# Designing a minibinder for a cyanovirin-N domain protein

The target is a cyanovirin-N domain-containing protein from Aspergillaceae.

Target sequence: MRFTSTFLILAAAMGAIAAPNAEPVQLEARDERISVDICSGVNLGNCINIGIYTQHQCYNLNGSPVNDNVKSVRIPNGYRCRFWDSTKCNGGGTGDIQAPGNNNINGGSLSSIKCYKN

Starting binder: DEAEEKEELYRAEQKLEDEQLREIRAAHAAAGGGQQQQSPSLSGLSPATLRRLKRKSKILEQMQEYEEMMFKGSSLSLEEIRRKMERLIAEFRQ

Computed backbone of the complex, before any changes:
Amino acid sequence: MRFTSTFLILAAAMGAIAAPNAEPVQLEARDERISVDICSGVNLGNCINIGIYTQHQCYNLNGSPVNDNVKSVRIPNGYRCRFWDSTKCNGGGTGDIQAPGNNNINGGSLSSIKCYKN
Amino acid sequence: DEAEEKEELYRAEQKLEDEQLREIRAAHAAAGGGQQQQSPSLSGLSPATLRRLKRKSKILEQMQEYEEMMFKGSSLSLEEIRRKMERLIAEFRQ
């Protein structure tokens, strides 16, 4: 068979190359990933569950079933979250919502969230 | 040591988020808004107030780019990122 050497060379080449300067995941001790329920109904009705890194991650809700329709949220003990009308965690928003959450968020269209450790 | 410096920058941005929201709430109160939502929007504010708040929103967007660099790594040193973010904080408060 005249083609066996060719495919072996490709396999060896793939195994020899690690991406240099691949973006390292530098998880600091304070960069915790927490589980939050974001709900389109009041009293934690019709929720999605997301994992979000505290302190720095602006989570864009665009494309989710809860985008522009957040009515309640569950937040783990020891944490707080902020929602904003924009997708970029700026401008108008809810301000701090402390754990355990809020069962009836009375606000505008919310399109982003950021969470923080207390 | 670097983790502590990053944490200080994250907290500084968090304070600016608070400052902007308080400014939006104060602008609605000054405009005589009798009903306010828990999540006040930018609608109904004067053009001058909107321009100022939108400039501040752009500054927060720029700060988030430096936050991403601190989390993912970048060619900029932490000292360079710190100087850039401190300049943005000063611009935000003008």

Every structure and every change in binding described here is a computed prediction, not a measurement.

## Round 1

The binder receives two replacements, E to Y at position 17 and E to D at position 67. Is this variant predicted to bind more poorly than the parent sequence?

Yes, far more poorly, so the parent stays. In the parent's first helix, E17 forms salt bridges with target R82 and K114, hydrogen-bonds to Y116 and rests against W84. Binder E67, in the second helix, touches target H56 and also pairs with K114. The variant cannot be placed reliably. Tyrosine's lack of charge, aspartate's shorter reach, or both may be responsible.

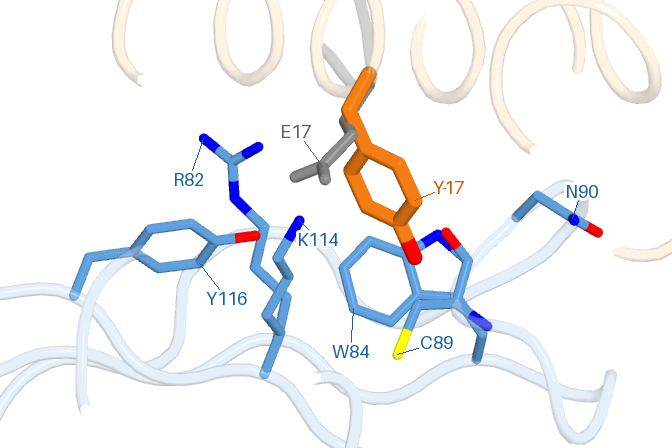
E to Y at position 17, overlaid on the parent's pose near target R82, W84, K114 and Y116, with the old side chain gray, the new one orange and target residues blue. The close-ups each come from a single predicted structure, whose polar contacts are dashed; a bond that most other predictions lack is treated as absent in the text.

## Round 2

Would you expect K to R at position 6 to destabilise the complex?

No, predicted stability stays about the same, and the parent is retained. Binder K6, in the first helix, has no lasting contact with the target, and arginine only grazes target Q26. Exchanging positive side chains at this fringe seems to matter little.

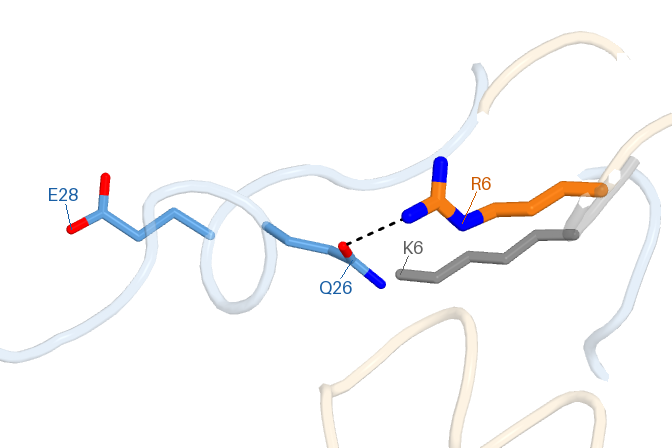
K to R at position 6, with target Q26 and E28.

## Round 3

Making Q to S at position 20 and L to Y at position 21 would impair recognition of the target. True?

True, predicted recognition is greatly impaired, and the pair is dropped. Binder Q20 hydrogen-bonds to the backbone of target G91, a contact the shorter serine lacks. Binder L21 lies against target G93, whereas tyrosine meets T94 and G95. Binder L60 also loses target N90, and binder Q64 its bond to the K88 backbone. Either replacement could be disturbing the fit along this glycine-rich loop.

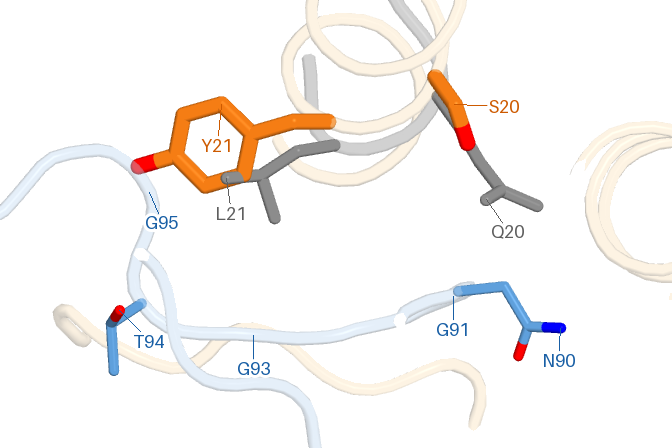
Q to S at position 20 and L to Y at position 21, with target G91, G93, T94 and G95.

## Round 4

Does the variant with L to A at position 21 lose or gain predicted affinity?

It loses predicted affinity, so leucine stays. Alanine gives up the contact with target G93, and binder Q14 loses its main-chain hydrogen bond to target R82. Glycines leave the target's backbone exposed, and a methyl group is probably too small to cover it.

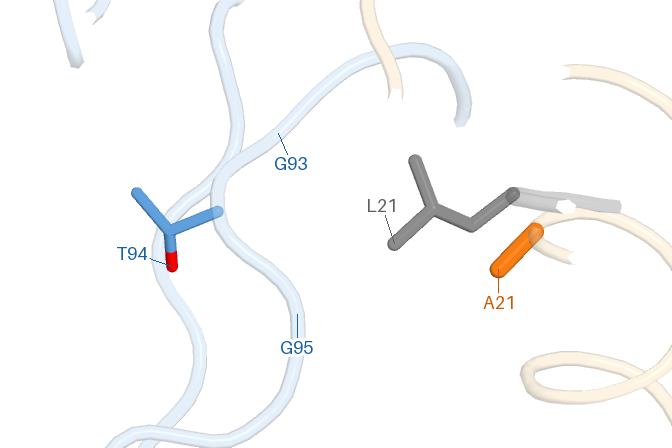
L to A at position 21, with target G93, T94 and G95.

## Round 5

If Q to E at position 14, E to N at 17, H to E at 28 and F to E at 71 were made, would binding suffer?

Yes, predicted binding suffers badly, and none is kept. Binder E14 turns a hydrogen bond with target R80 into a salt bridge. However, binder N17 lacks glutamate's links to target R82, K114 and Y116, keeping W84 and bonding to the C89 backbone instead. Binder position 28 remains out of contact, and 71 still touches target H56. The whole binder shifts. Lost charge at 17 is a plausible cause, though it is not isolated.

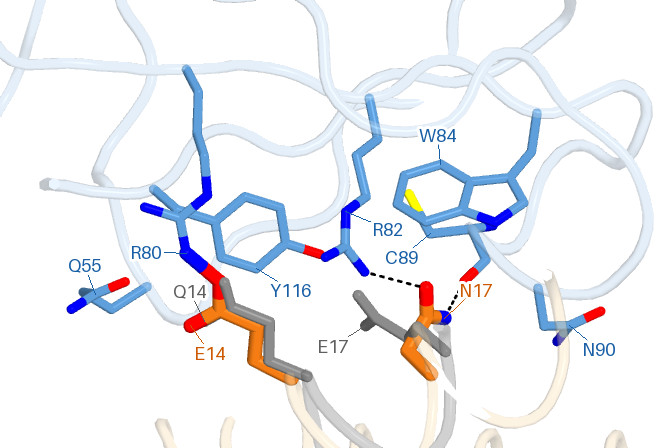
Q to E at position 14 and E to N at position 17, with target R80, R82, W84, C89 and Y116.

## Round 6

Is a variant with E to P at position 7, E to D at 17, L to Y at 21 and F to L at 71 expected to be a poorer binder?

Yes, a much poorer one in the prediction, and it is discarded. In the parent, E7 pairs with target R30, E17 with R82 and K114, while L21 touches target G93 and F71 touches H56. No trustworthy arrangement emerges for the variant. Proline can disrupt a helix and aspartate shortens the acid's reach, but the effects cannot be separated.

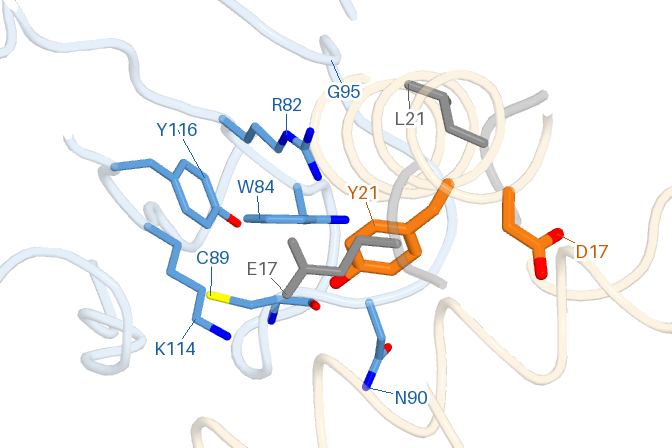
E to D at position 17 and L to Y at position 21, overlaid on the parent's pose near target R82, G95 and K114.

## Round 7

Would you expect S to H at position 39 to destabilise the complex?

No, the complex is predicted to be more stable, and this becomes the parent sequence. S39, in the binder's loop, hydrogen-bonds to target D85 and touches T94. Histidine keeps both and also lies against target D85, G93 and L110. Binder L21 gains contact with target G92, and binder E61 a hydrogen bond to N90. The ring probably helps by covering more surface while still supplying a hydrogen-bond donor.

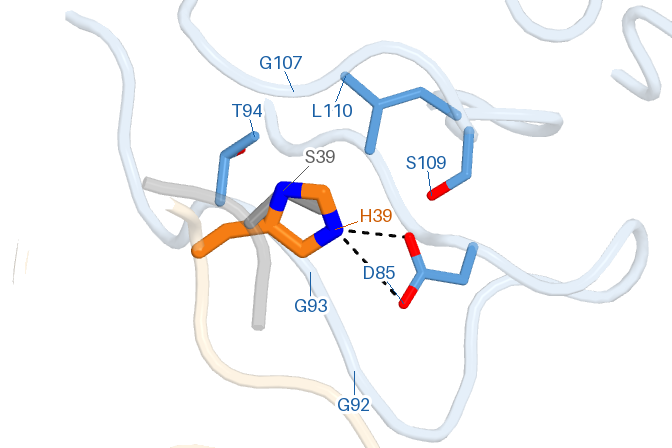
S to H at position 39, with target D85, G93, T94 and L110.

## Round 8

Combining R to K at position 11, E to D at 13, E to T at 17 and Q to P at 37 would impair recognition. True?

True, predicted recognition falls sharply, and the parent stands. Binder R11 and Q37 hold no persistent target contacts, but E13 and E17 both pair with target K114, and E17 also with R82. The variant's position is too uncertain to read contacts from. Shortening one acid and removing the other is the likeliest explanation.

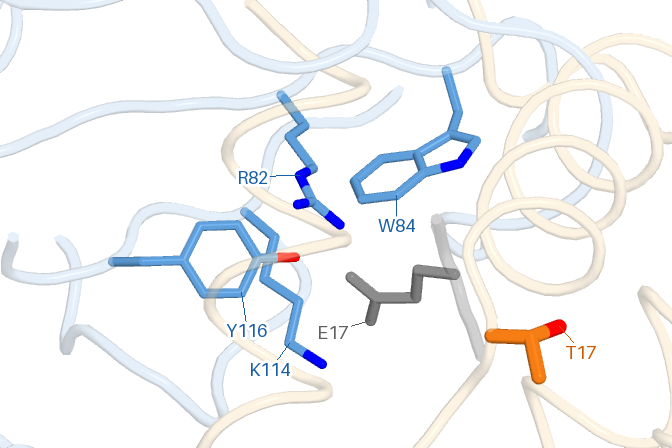
E to T at position 17, overlaid on the parent's pose near target R82, W84, K114 and Y116.

## Round 9

With L to H at position 21 and Q to N at position 36, is predicted affinity lost or gained?

Predicted affinity is gained, and both replacements carry forward. Binder L21 touches target G92 and G93, whereas histidine sits against G95. Position 36, in the binder's loop, makes no regular contact before or after. That points toward histidine, whose compact polar ring may suit exposed backbone, although neither replacement is tested alone.

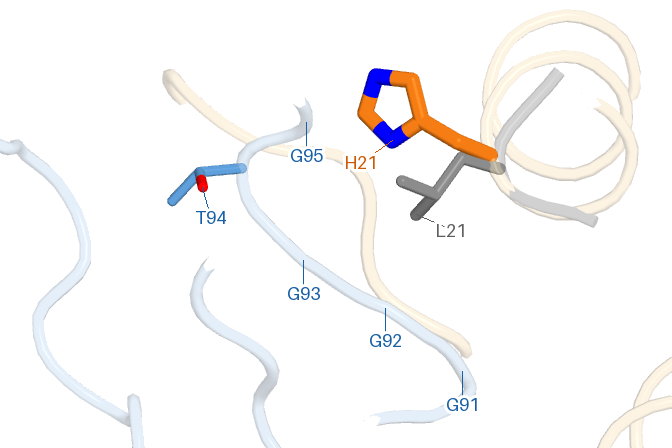
L to H at position 21, with target G92, G93 and G95.

## Round 10

If Q to E at position 14 were made alone, would binding suffer?

No, predicted binding holds about steady, and the parent is unchanged. Binder Q14 hydrogen-bonds to target R80 and, through its main chain, to R82. Glutamate adds salt bridges to both and keeps the contact with target Y116, but brings negative charge near D96. Binder F71 also trades target D31 and H56 for Q55. The gains and costs may cancel.

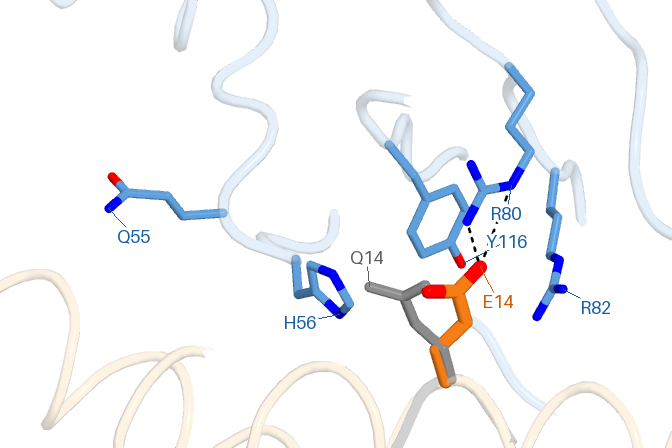
Q to E at position 14, with target R80, R82 and Y116.

## Round 11

Is the variant with F to R at position 71 predicted to be a poorer binder than the parent sequence?

Yes, it is predicted to be poorer, so phenylalanine stays. F71, in the binder's second helix, rests against target D31, Y53 and H56. Arginine retains only Y53 and H56. A rigid aromatic ring probably fits beside these target rings better than a flexible, charged chain.

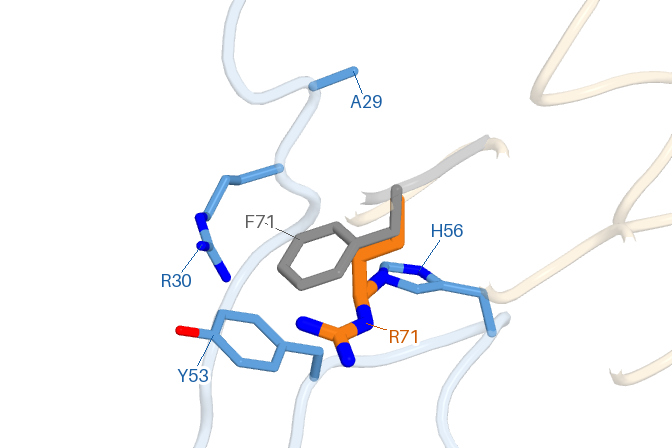
F to R at position 71, with the old binder overlaid on the new pose near target Y53 and H56.

## Round 12

Would you expect Q to T at position 20 to destabilise the complex?

Yes, the complex is predicted to be far less stable, and glutamine is retained. Threonine loses the hydrogen bond to the target G91 backbone. Binder L60 also parts from target N90, and binder E7 from Q55. Like serine earlier, threonine seems too short to reach the loop, and here a single replacement is enough for a large loss.

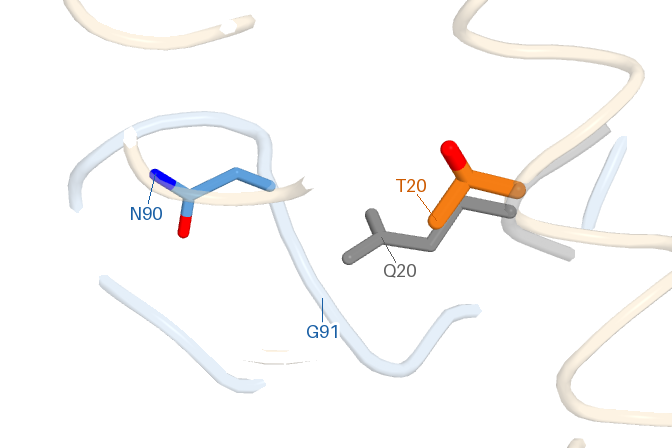
Q to T at position 20, with target N90 and G91.

## Round 13

Making A to E at position 3 and E to L at position 67 would impair recognition. True?

True, predicted recognition is much poorer, and the pair is set aside. Binder A3 merely brushes target L27, while binder E67 touches H56 and pairs with K114. The variant has no dependable placement. Leucine cannot form that salt bridge, which makes position 67 the stronger suspect.

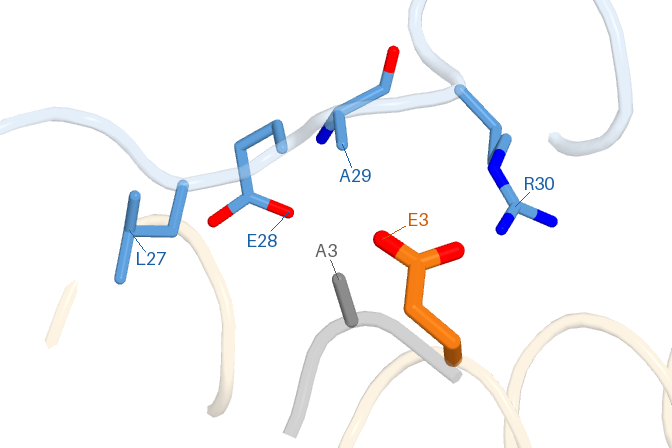
A to E at position 3, overlaid on the parent's pose near target L27 and R30.

## Round 14

Does a variant with E to L at position 7, Q to H at 20, E to L at 67 and F to R at 71 lose or gain predicted affinity?

It loses a great deal of predicted affinity and is not kept. Binder L7 gives up target R30 and the hydrogen bond to Q55. Binder H20 only skims target G91, and binder L67 loses the K114 salt bridge. Binder R71 gains a salt bridge to target D31 but leaves Y53. That new pairing apparently cannot offset the combined losses.

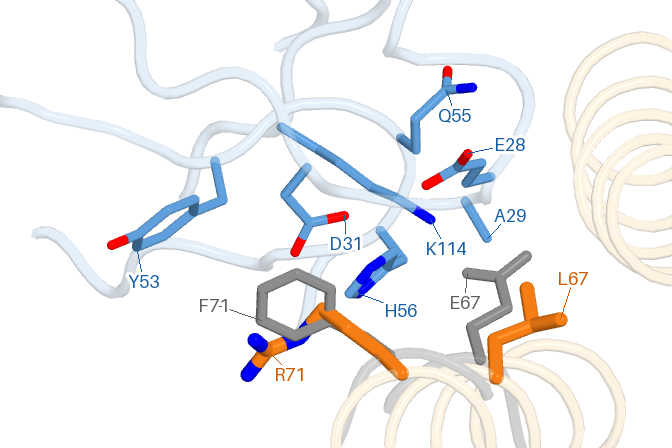
E to L at position 67 and F to R at position 71, with target D31, Y53, H56 and K114.

## Round 15

If E to D at position 17 and H to M at position 21 were made, would binding suffer?

Yes, predicted binding suffers severely, so the parent remains. Binder E17 spans target R82 and K114, and binder H21 touches G95, but the variant yields no credible complex to compare. Aspartate keeps the charge with a shorter chain, so reach may matter at 17, although methionine could share the blame.

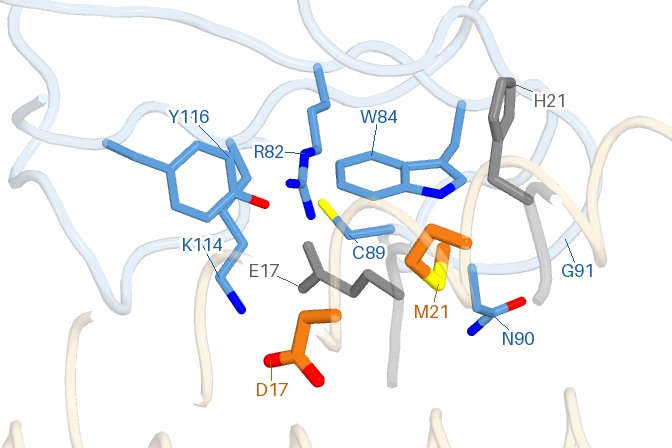
E to D at position 17 and H to M at position 21, overlaid on the parent's pose near target R82, G91 and K114.

## Round 16

Is a variant with A to E at position 3, Q to E at 14, D to T at 18 and P to V at 40 expected to be a poorer binder?

No, it is predicted to be a better binder and becomes the parent sequence. Binder E3 reaches target R30, and binder E14 forms salt bridges with R80 and R82 and a hydrogen bond to Q55. At binder position 18, threonine swaps the salt bridge with target R82 for a hydrogen bond and removes a negative charge near D96. Binder V40 preserves the backbone-to-backbone bond with target G93, while binder Q38 moves from N106 to bond with the T94 and D96 backbones.

E14 alone makes little difference in round 10, so the gain probably depends on its companions. Relieving repulsion at 18 may let it pay off, but no variant isolates this.

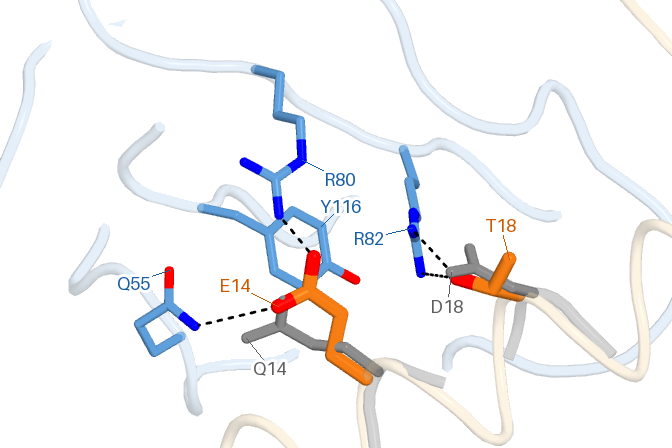
Q to E at position 14 and D to T at position 18, with target Q55, R80, R82 and Y116.

## Round 17

Would you expect R to K at position 25, L to S at 42, E to S at 61 and E to R at 67 to destabilise the complex?

Yes, predicted stability drops steeply, and all are discarded. Binder positions 25 and 42 have only faint contacts to lose. Binder S61 trades the salt bridge with target K88 for a hydrogen bond to N90. Binder R67 bonds to the target H56 backbone but puts positive charge beside K114. Losing the lysine pairings and adding repulsion plausibly explains the drop.

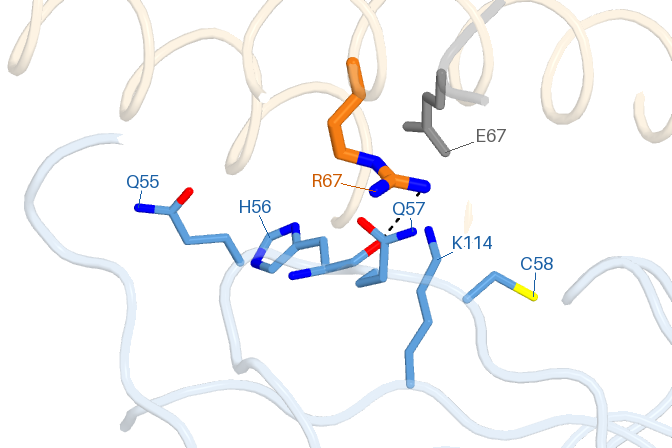
E to R at position 67, with target H56 and K114.

## Round 18

Making Q to Y at position 20 and E to D at position 61 would impair recognition. True?

True, predicted recognition is impaired, and the parent stays. Binder Y20 leans against target G91 without glutamine's hydrogen bond. Binder D61 bonds to target N90 and no longer pairs with K88. Binder I24 and S57 also lose their contacts with this loop. Either replacement may contribute.

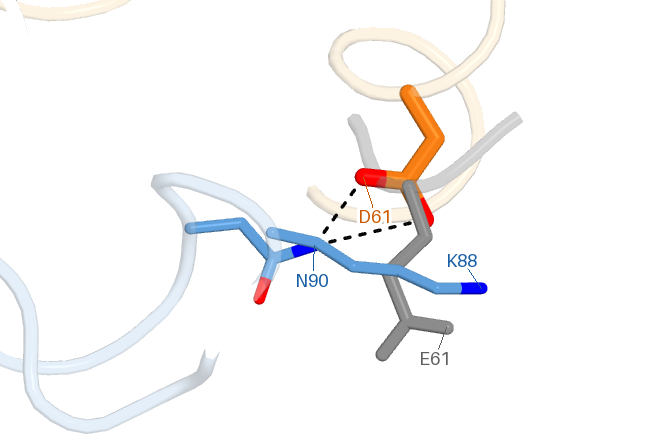
E to D at position 61, with target K88 and N90.

## What this target wants from a binder

The best design comes from round 16, includes the replacements from rounds 7 and 9, and is predicted to bind far better than the start.

Final binder: DEEEEKEELYRAEEKLETEQHREIRAAHAAAGGGQNQQHVSLSGLSPATLRRLKRKSKILEQMQEYEEMMFKGSSLSLEEIRRKMERLIAEFRQ

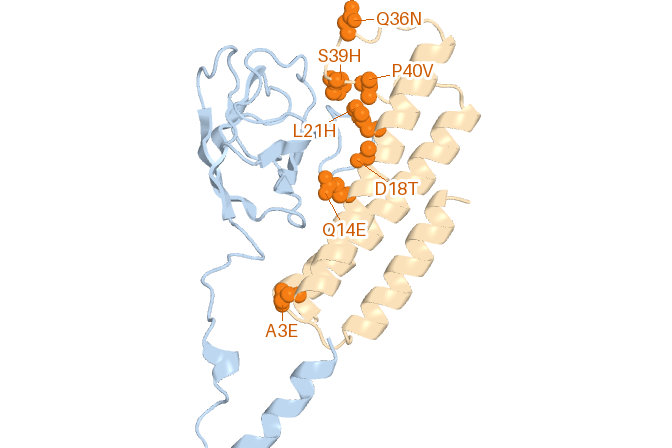
The final complex, with the target pale blue, the binder pale orange and side chains that differ from the start as orange spheres.

The predictions favor long acidic side chains facing the target's basic residues: binder E17 between R82 and K114, E13 and E67 at K114, and E61 at K88. Every variant altering 17 or 67 fares far worse, though always with other replacements present. Binder E14, facing target R80 and R82, is favored in a combination that includes neutral T18.

Along the target's glycine-rich loop, the predictions favor binder Q20 for its backbone hydrogen bond, a side chain larger than alanine at 21, with histidine in the best design, and histidine at 39 beside target D85. They also favor the aromatic binder F71 against target Y53 and H56.

They argue against shortening or neutralising the glutamates that face the target's lysines, placing positive charge beside target K114, shortening binder position 20, and putting arginine at 71.